User: I'm studying a 75-residue minibinder against DNA polymerase subunit beta from Nitrososphaerota. The target sequence may be just one domain of the protein.
Target: MARKTFIDLLIEGAEERSRFFRDFIKYAEKVKEIVKQRDPDARVMLFGSAVKGELRPDSDIDLLIITDIAEELDERIGLRMEVMKILGEGSPFEIHIVTAEEYEGWYRRFIDRFLEL
Starting binder: NRLERYRSELRILAQQFAAGIGGEIEDTEEFREELREAFRRYVEYFRFLLIDEDDEEADEAFDEAFDEVFDELLQ

The two are predicted to dock like this:
Amino acid sequence: MARKTFIDLLIEGAEERSRFFRDFIKYAEKVKEIVKQRDPDARVMLFGSAVKGELRPDSDIDLLIITDIAEELDERIGLRMEVMKILGEGSPFEIHIVTAEEYEGWYRRFIDRFLEL
Amino acid sequence: NRLERYRSELRILAQQFAAGIGGEIEDTEEFREELREAFRRYVEYFRFLLIDEDDEEADEAFDEAFDEVFDELLQ
């Protein structure tokens, strides 16, 4: 009984994780909706392995959120918490929340391919 | 080659699967087929990330790699 339940949980976890990889644009668009509620001028982009078609079972899905509300620490933390709540604890998403200045100064030159939502 | 690529990818999945089980495989002979089918279901959720081609040779290579990696998992 305990072994069967344990295997069922493992399979359920694999199903959940695979849905993120299969439908990551849909999940990213849900995040964009939440972000835009806080800052209508925010930009949300996918980059990394997901956009390049190089996802593996152990990959991260990189999501960049560019918003000047992140200048305020409390706002940056609150937004991260809300985004992580939508995606769930086991999500393969890696969330990057930055200001426009941080994007132009650091991230822009390291992102070769992206999908802006 | 393609078979070696599938072996490498499936070993990554096998490590994740084994970590999730936590090492309770003492009675593997009685549960071997159940464990094999569990690993097959686990792998099938990620198959679309591992196989770029849709042909019989790719399927055969993948199945061969699966059998090899599953046997390794039980060691």
Where does the binder sit?

Reply: It sits on a target helix running from Arg3 to Arg22, and on a nearby loop, Leu55 to Asp58. Much of that helix's exposed face is greasy: Phe6, Ile7, Leu10, Ile11, Ala14 and Phe21, with charged residues around it. The binder's helix 1 brings Glu9 to the target's Arg56, Leu13 to Pro57 and Phe17 to Leu10. Its helix 2 lies along the target helix through Phe31, Arg41, Tyr42, Tyr45, Phe46, Phe48 and Leu49. All of this is modelled: the structures are computed, and each verdict on binding is a prediction drawn from a calculated score of the interface, not a measurement.

User: Take the starting design as the baseline. The first design combines p.Ile12Leu in helix 1 with p.Glu24Val and p.Leu50Asn in loops. Does it show enhanced affinity?

Reply: In the baseline, Ile12 grazes the target's Asp58, Glu24 grazes Arg3, and Leu50 rests on Pro57. Predicted affinity is diminished, so the baseline stays. Leu12 now reaches Arg56, Pro57 and Asp58, but Val24 and Asn50 hold nothing steadily, and binder Glu9 loses its salt bridge with Arg56. Swapping a greasy leucine for polar asparagine beside a proline may be part of the cost, though the three changes can't be separated.

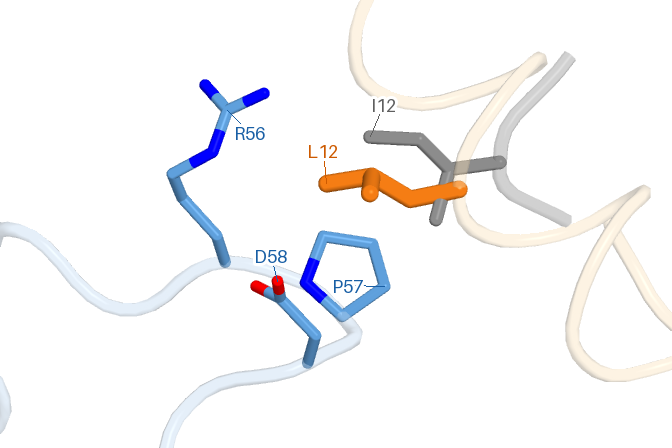
Close-up of p.Ile12Leu beside the target's Arg56, Pro57 and Asp58, with the old side chain in gray, the new one in orange and the target in blue. In every panel, a dashed line is a polar contact in that particular model; a bond that most other predictions lack is treated as absent in the text.

User: What about p.Glu24Gln alone, on the same baseline? Is it predicted to be an improvement?

Reply: Glu24 is the loop residue that only grazes the target's Arg3. The prediction is no, roughly equal, and the baseline stays. Gln24 makes no steady contact, and binder Tyr45 drops its touch on Ser18. The change removes a negative charge, but Glu24 was probably too loosely engaged for that to matter much.

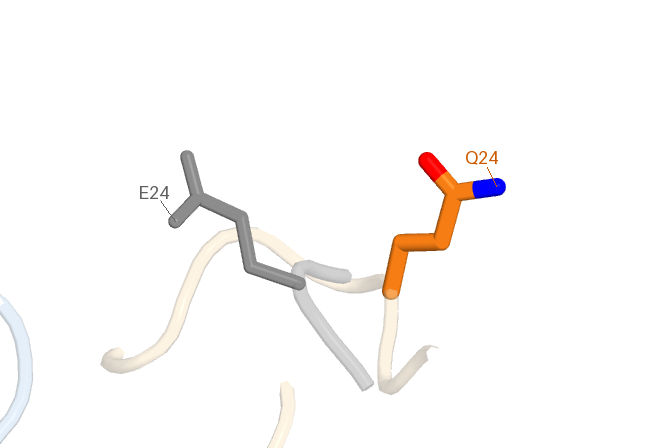
Close-up of p.Glu24Gln, with the old binder laid onto the new pose and no target residue near enough to be drawn.

User: Now three changes in helix 2: p.Tyr45Ala, p.Phe46Val and p.Phe48Asp. What's the likely effect?

Reply: These are broad contacts. Tyr45 covers the target's Ala14, Glu15 and Ser18; Phe46 covers Ala14, Arg17, Ser18, Phe21 and Pro57; Phe48 covers Phe21 and Arg22. The likely effect is a large loss in binding, and the baseline stays. The model can't place this variant reliably, so there are no new contacts to read. Losing three aromatic rings at once, one of them to a charged residue, plausibly strips away too much greasy surface.

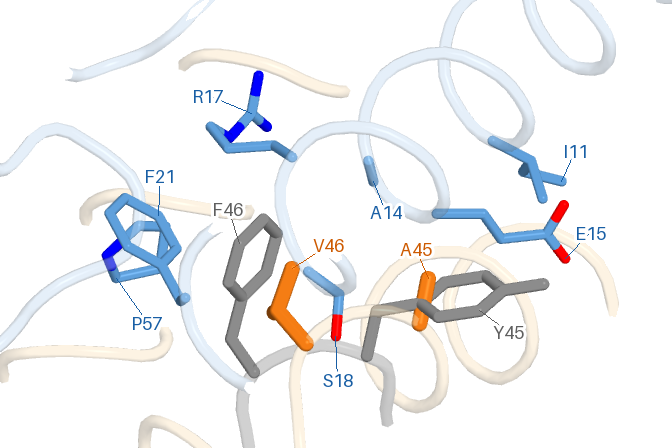
Close-up of p.Tyr45Ala and p.Phe46Val near the target's Ala14, Glu15, Arg17, Ser18, Phe21 and Pro57.

User: Still on the starting design, try p.Ile21Leu in helix 1 with p.Arg41Glu and p.Tyr45Leu in helix 2. Does this variant show enhanced affinity?

Reply: Ile21 grazes the target's Phe6 and Leu10, Arg41 rests on Ile11, and Tyr45 covers Ala14, Glu15 and Ser18. Yes, affinity is predicted to be enhanced, and this design becomes the baseline. Leu21 settles firmly on Phe6 and Leu10. Leu45 keeps Ala14 and Glu15, while its backbone hydrogen-bonds to Ser18. Glu41 stays on Ile11, although its charge matches that of nearby Glu15. The better greasy fit at 21 may help, but the trio shares the credit.

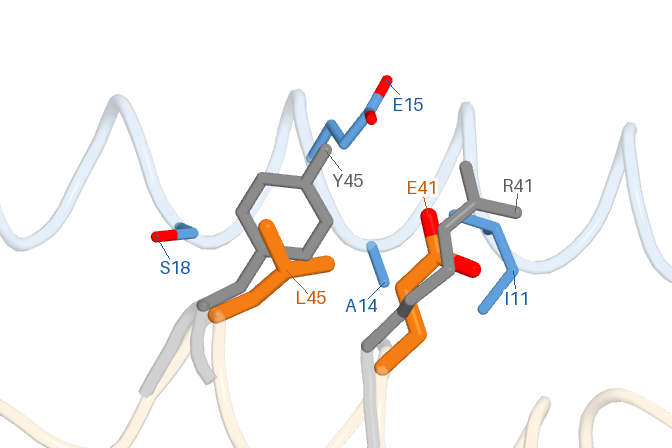
Close-up of p.Tyr45Leu and p.Arg41Glu beside the target's Ile11, Ala14, Glu15 and Ser18.

User: On that new baseline, consider p.Leu13Ile in helix 1 and p.Ala38Lys in helix 2. Would the pair be an improvement?

Reply: Leu13 rests on the target's Pro57, and Ala38 on Ile7. The prediction is no, a step backward, and the baseline stays. Ile13 still meets Pro57, and Lys38 even forms a salt bridge with the target's Asp8. However, binder Gln16 loses its hydrogen bond to the backbone of Pro57, and Leu21 leaves Phe6 and Leu10 for Ile7. The new charge pair seemingly doesn't repay those losses.

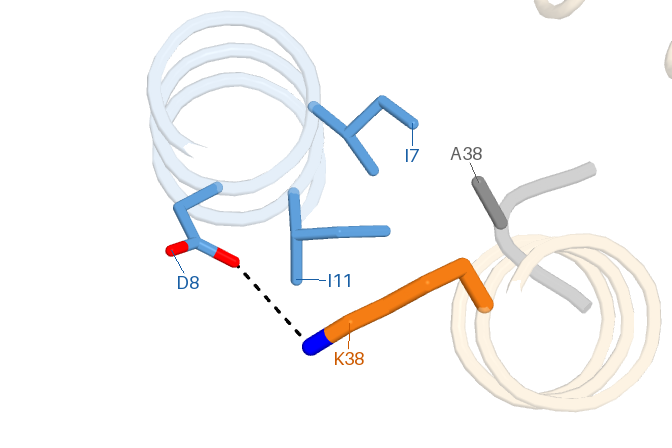
Close-up of p.Ala38Lys with the target's Ile7, Asp8 and Ile11.

User: And p.Phe31Asn with p.Glu34Arg, both in helix 2? What's the likely effect?

Reply: Phe31 lies against the target's Arg3, and Glu34 against Ile7. A large loss in binding is likely, and the baseline stays. Neither Asn31 nor Arg34 keeps a steady contact. Asparagine is smaller and has no aromatic ring, so it probably can't cover Arg3 as phenylalanine does, but the pair doesn't show which change costs more.

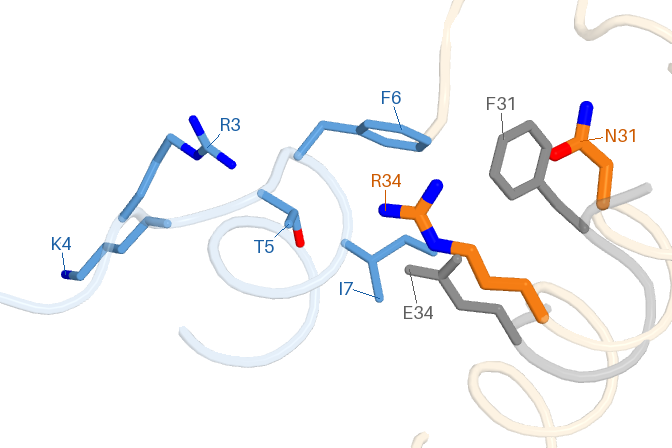
Close-up of p.Glu34Arg and p.Phe31Asn near the target's Arg3, Lys4, Phe6 and Ile7.

User: Next, p.Leu13Asp by itself in helix 1. Does it show enhanced affinity over the baseline?

Reply: Leu13 is the residue resting on the target's Pro57. Predicted affinity is diminished, and the baseline stays. Asp13 only brushes Pro57, and binder Gln16 gives up its hydrogen bond to that residue's backbone. With a single change, the reading is cleaner: a charged side chain is probably a poor stand-in for a greasy one against proline.

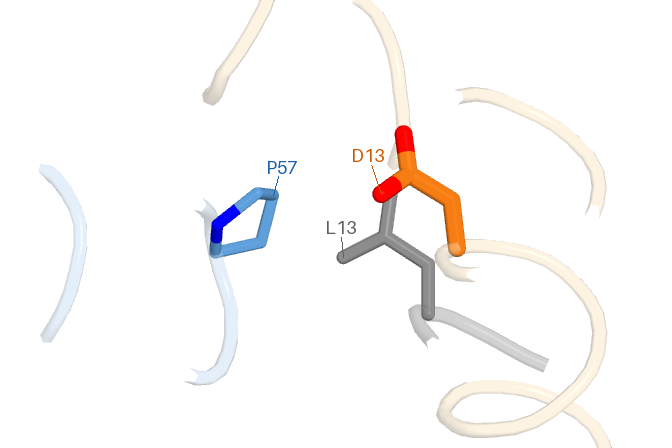
Close-up of p.Leu13Asp beside the target's Pro57.

User: How about p.Ile25Arg, in the loop between the helices? Is that predicted to be an improvement?

Reply: Ile25 has no steady contact with the target. The prediction is no, roughly equal, and the baseline stays. Arg25 finds no steady contact either, so there is little at the interface for this change to alter.

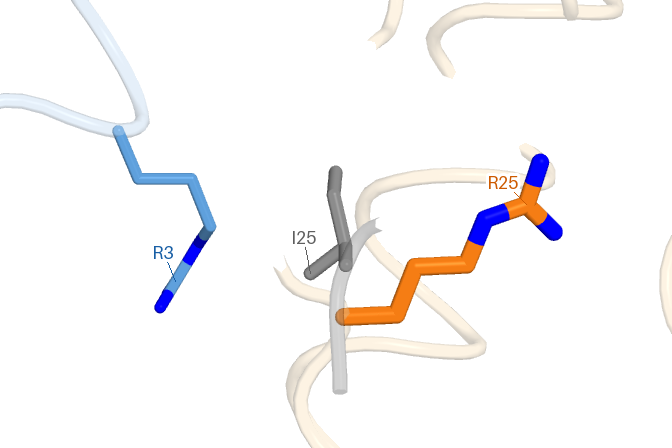
Close-up of p.Ile25Arg, with the target's Arg3 drawn.

User: Then p.Glu9Ala in helix 1 with p.Phe48Val in helix 2. What's the likely effect?

Reply: Glu9 holds a salt bridge with the target's Arg56, and Phe48 covers Phe21 and Arg22. A loss in binding is likely, and the baseline stays. Ala9 merely skims Arg56 and Pro57, and Val48 skims Arg22. Alanine can't offer the negative charge that pairs with Arg56, which probably hurts, though the smaller side chain at 48 may be as much to blame.

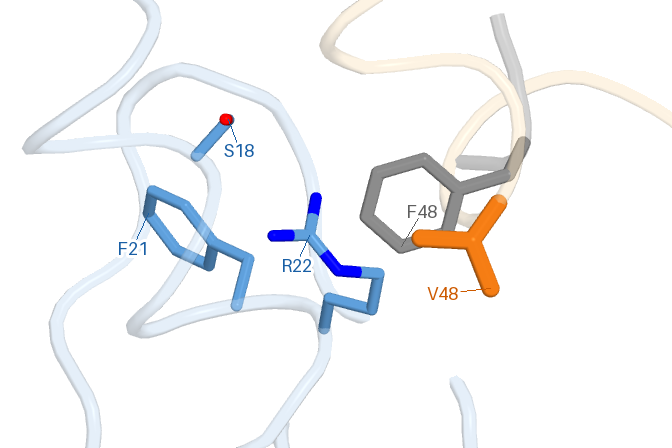
Close-up of p.Phe48Val with the target's Ser18, Phe21 and Arg22.

User: Try p.Arg7Lys in helix 1 and p.Glu30Asp in helix 2. Does that show enhanced affinity?

Reply: Neither Arg7 nor Glu30 has a steady contact with the target. Yes, affinity is predicted to be enhanced, and this design becomes the baseline. Lys7 and Asp30 make no steady contact either. Both changes preserve charge, and the contacts don't explain the gain.

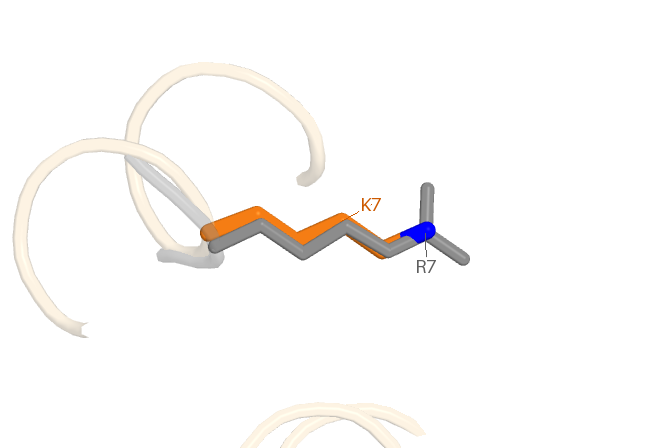
Close-up of p.Arg7Lys, with no target residue near enough to be drawn.

User: From there, p.Glu41Leu, p.Leu45Tyr and p.Phe46Tyr, all in helix 2. Would that be an improvement?

Reply: Glu41 rests on the target's Ile11, near like-charged Glu15. Leu45 covers Ala14 and Glu15, with backbone hydrogen bonds to Ser18 and Arg22. Phe46 covers Ala14, Arg17 and Ser18. The prediction is no, a large step backward, and the baseline stays. Leu41 keeps Ile11 and Tyr45 keeps its packing, but the backbone hydrogen bonds at 45 vanish. Tyr46 gains Phe21 and Pro57 yet leaves Arg17. The added hydroxyls may sit badly in a snug contact, but the changes aren't separated.

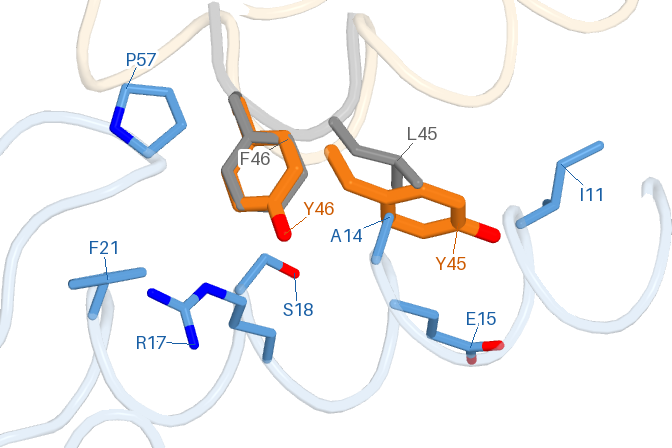
Close-up of p.Phe46Tyr and p.Leu45Tyr near the target's Ala14, Glu15, Arg17, Ser18, Phe21 and Pro57.

User: Staying in helix 2: p.Tyr42Lys, p.Phe46Leu and p.Phe48Tyr. What's the likely effect?

Reply: Tyr42 covers the target's Leu10, Ile11 and Ala14; Phe46 covers Ala14, Arg17 and Ser18; Phe48 covers Phe21 and Arg22. A large loss in binding is likely, and the baseline stays. The model finds no dependable placement, so no new contacts can be read. Putting a charged lysine against such a greasy stretch is a plausible problem, but only one of three.

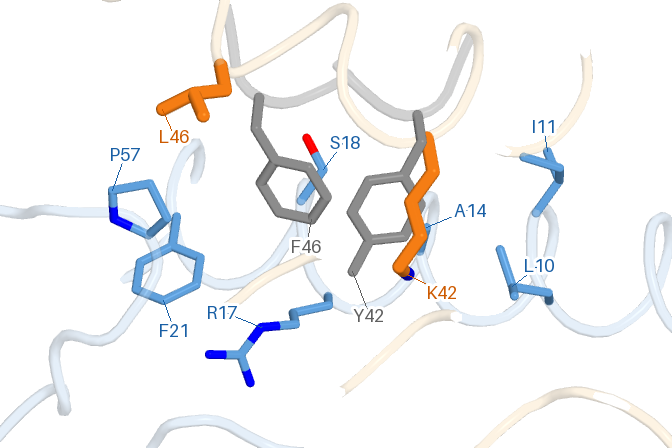
Close-up of p.Phe46Leu and p.Tyr42Lys, with the variant laid onto the earlier design's pose beside the target's Leu10, Ile11, Ala14, Arg17, Ser18 and Phe21.

User: Back to helix 1 with p.Glu9Asp alone. Does it show enhanced affinity?

Reply: In the current baseline, Glu9 only skims the target's Arg56 and Pro57. Yes, affinity is predicted to be enhanced, and this design becomes the baseline. Asp9 forms a salt bridge with Arg56 and rests on Pro57, while binder Arg5 and Leu49 also come to lie against Arg56. The shorter acid keeps the negative charge and apparently fits this spot better.

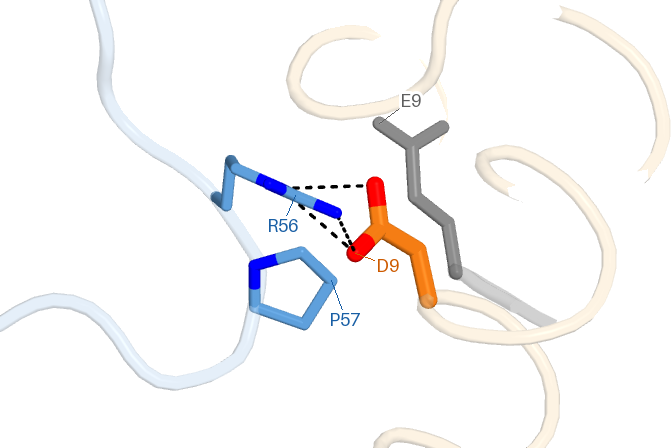
Close-up of p.Glu9Asp with the target's Arg56 and Pro57.

User: Now p.Phe46Thr alone, in helix 2. Is it predicted to be an improvement?

Reply: Phe46 covers the target's Ala14, Arg17, Ser18 and Phe21. The prediction is no, a large step backward, and the baseline stays. Thr46 just brushes Ser18. Threonine is much smaller and has no ring, so it probably leaves that surface uncovered. Here the loss belongs to position 46 alone.

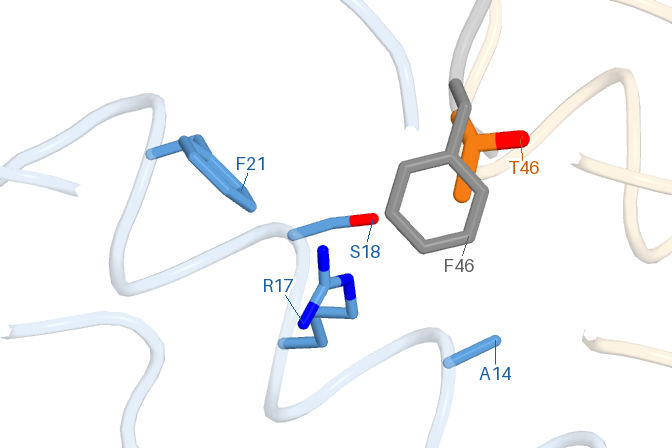
Close-up of p.Phe46Thr beside the target's Ala14, Arg17, Ser18 and Phe21.

User: What's the likely effect of p.Leu13Ala in helix 1 with p.Phe48Tyr and p.Leu49Thr in helix 2?

Reply: Leu13 rests on the target's Pro57, Phe48 on Phe21 and Arg22, and Leu49 on Phe21, Leu55, Arg56 and Pro57. A large loss in binding is likely, and the baseline stays. Ala13 and Thr49 still touch the same residues, but Tyr48 lets go of Phe21, and the backbone hydrogen bond from Leu45 to Ser18 disappears. Smaller or more polar side chains may simply fill these contacts less well.

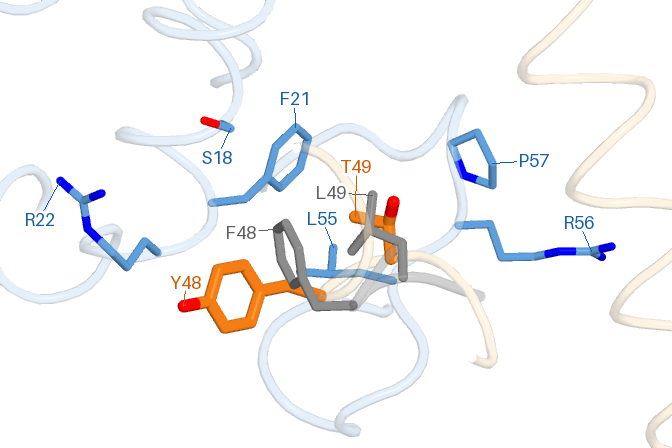
Close-up of p.Leu49Thr and p.Phe48Tyr near the target's Phe21, Arg22, Leu55, Arg56 and Pro57.

User: And p.Phe17Ile in helix 1 with p.Leu49Ser in helix 2? Does that show enhanced affinity?

Reply: Phe17 rests on the target's Leu10, and Leu49 spans Phe21, Leu55, Arg56 and Pro57. Predicted affinity is greatly diminished, and the baseline stays. The whole pose shifts: Ile17 only grazes Phe6 and Leu10, Ser49 holds nothing steadily, and binder Leu13 slides from Pro57 to Leu10. Small, polar serine probably can't anchor the loop as leucine does, though Phe17 changed too.

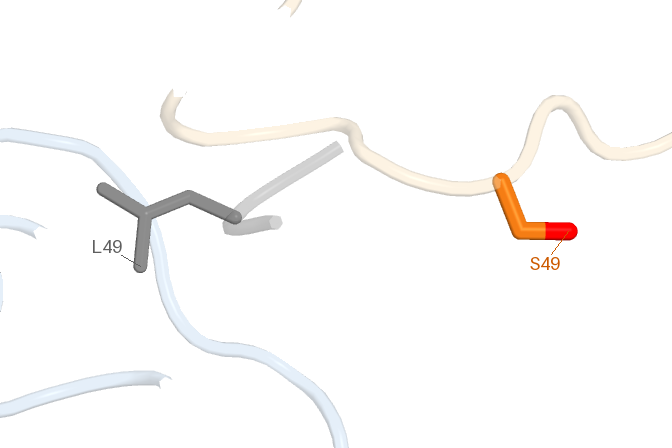
Close-up of p.Leu49Ser, with the old binder laid onto the new pose and no target residue near enough to be drawn.

User: Consider p.Gly23Leu in the loop, with p.Phe48Val and p.Leu49Gly in helix 2. Would this be an improvement?

Reply: Gly23 grazes the target's Phe6, Phe48 covers Phe21 and Arg22, and Leu49 spans Phe21, Leu55, Arg56 and Pro57. The prediction is no, a large step backward, and the baseline stays. The model can't settle on a placement, so the new contacts are unknown. Glycine has no side chain to replace leucine's greasy contact, a likely contributor among the three.

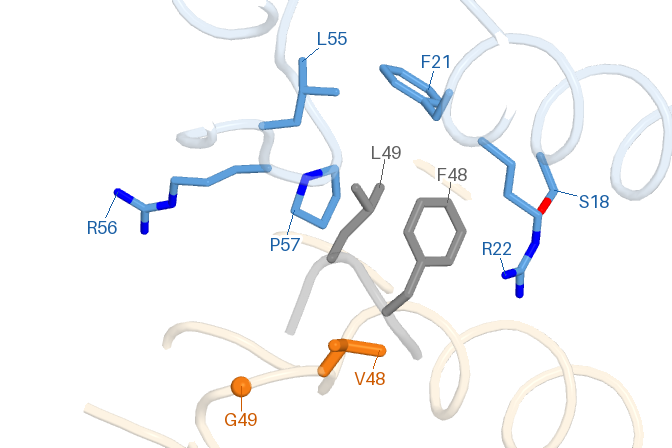
Close-up of p.Leu49Gly and p.Phe48Val, with the variant laid onto the earlier design's pose beside the target's Phe21, Arg22, Leu55, Arg56 and Pro57.

User: What's the likely effect of p.Gly22Val and p.Gly23Tyr in the loop, plus p.Ala38Met in helix 2?

Reply: Gly22 and Gly23 graze the target's Phe6, and Ala38 grazes Ile7 and Ile11. A loss in binding is likely, and the baseline stays. Yet all three new side chains gain contact: Val22 with Phe6, Tyr23 with Arg3 and Phe6, Met38 with Ile7 and Ile11. Meanwhile, binder Glu34 and Leu35 leave Ile7, and Leu49 leaves Arg56. The added bulk may push neighbours out of place.

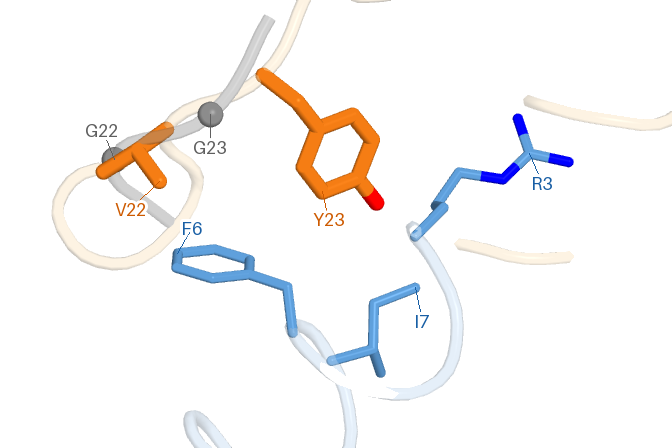
Close-up of p.Gly23Tyr and p.Gly22Val near the target's Arg3, Phe6 and Ile7.

User: So which design ends up best, and what does this target want from a binder?

Reply: The best is the baseline set by p.Glu9Asp, which also carries p.Arg7Lys, p.Ile21Leu, p.Glu30Asp, p.Arg41Glu and p.Tyr45Leu. It is predicted to bind far better than the starting design.
Final binder: NRLERYKSDLRILAQQFAAGLGGEIEDTEDFREELREAFREYVELFRFLLIDEDDEEADEAFDEAFDEVFDELLQ

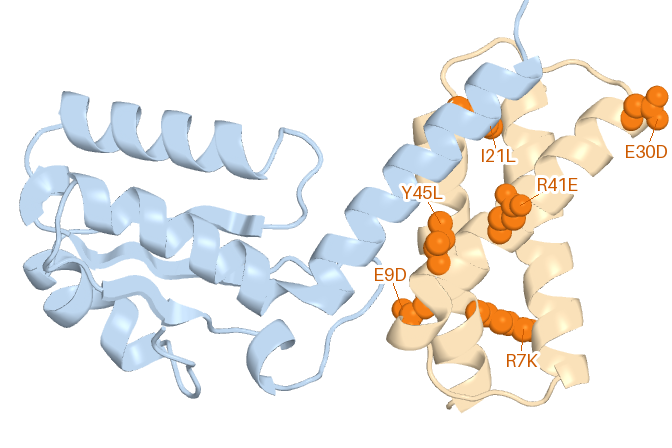
The whole final complex, target in pale blue and binder in pale orange, with the side chains that differ from the start shown as orange spheres.

User: And the lessons?

Reply: The predictions favor a greasy helix 2 along the target helix. Phe46 is the clearest anchor: threonine alone costs a great deal, and valine, leucine and tyrosine appear only in losing combinations. Phe48 and Leu49 look similar, since every replacement tried there lost, though always in company. Tyr42 and Phe31 also seem worth keeping, on thinner evidence. Leucine at 45 came in with a winning set, and returning to tyrosine was part of a losing one.

In helix 1, position 9 wants a negative charge for the target's Arg56, with aspartate favored over glutamate. Position 13 wants a greasy residue on Pro57: aspartate alone hurts, and leucine remains the best choice tried. Leu21 suits Phe6 and Leu10, though it was never tested alone.

Avoid polar, charged or shrunken side chains at these greasy contacts, and be wary of bulk at 22, 23 and 38, where added contacts came with predicted losses. Loop positions 24 and 25 look tolerant of the single changes tried. The gain from positions 7 and 30 remains unexplained, a reminder that visible contacts don't tell the whole story.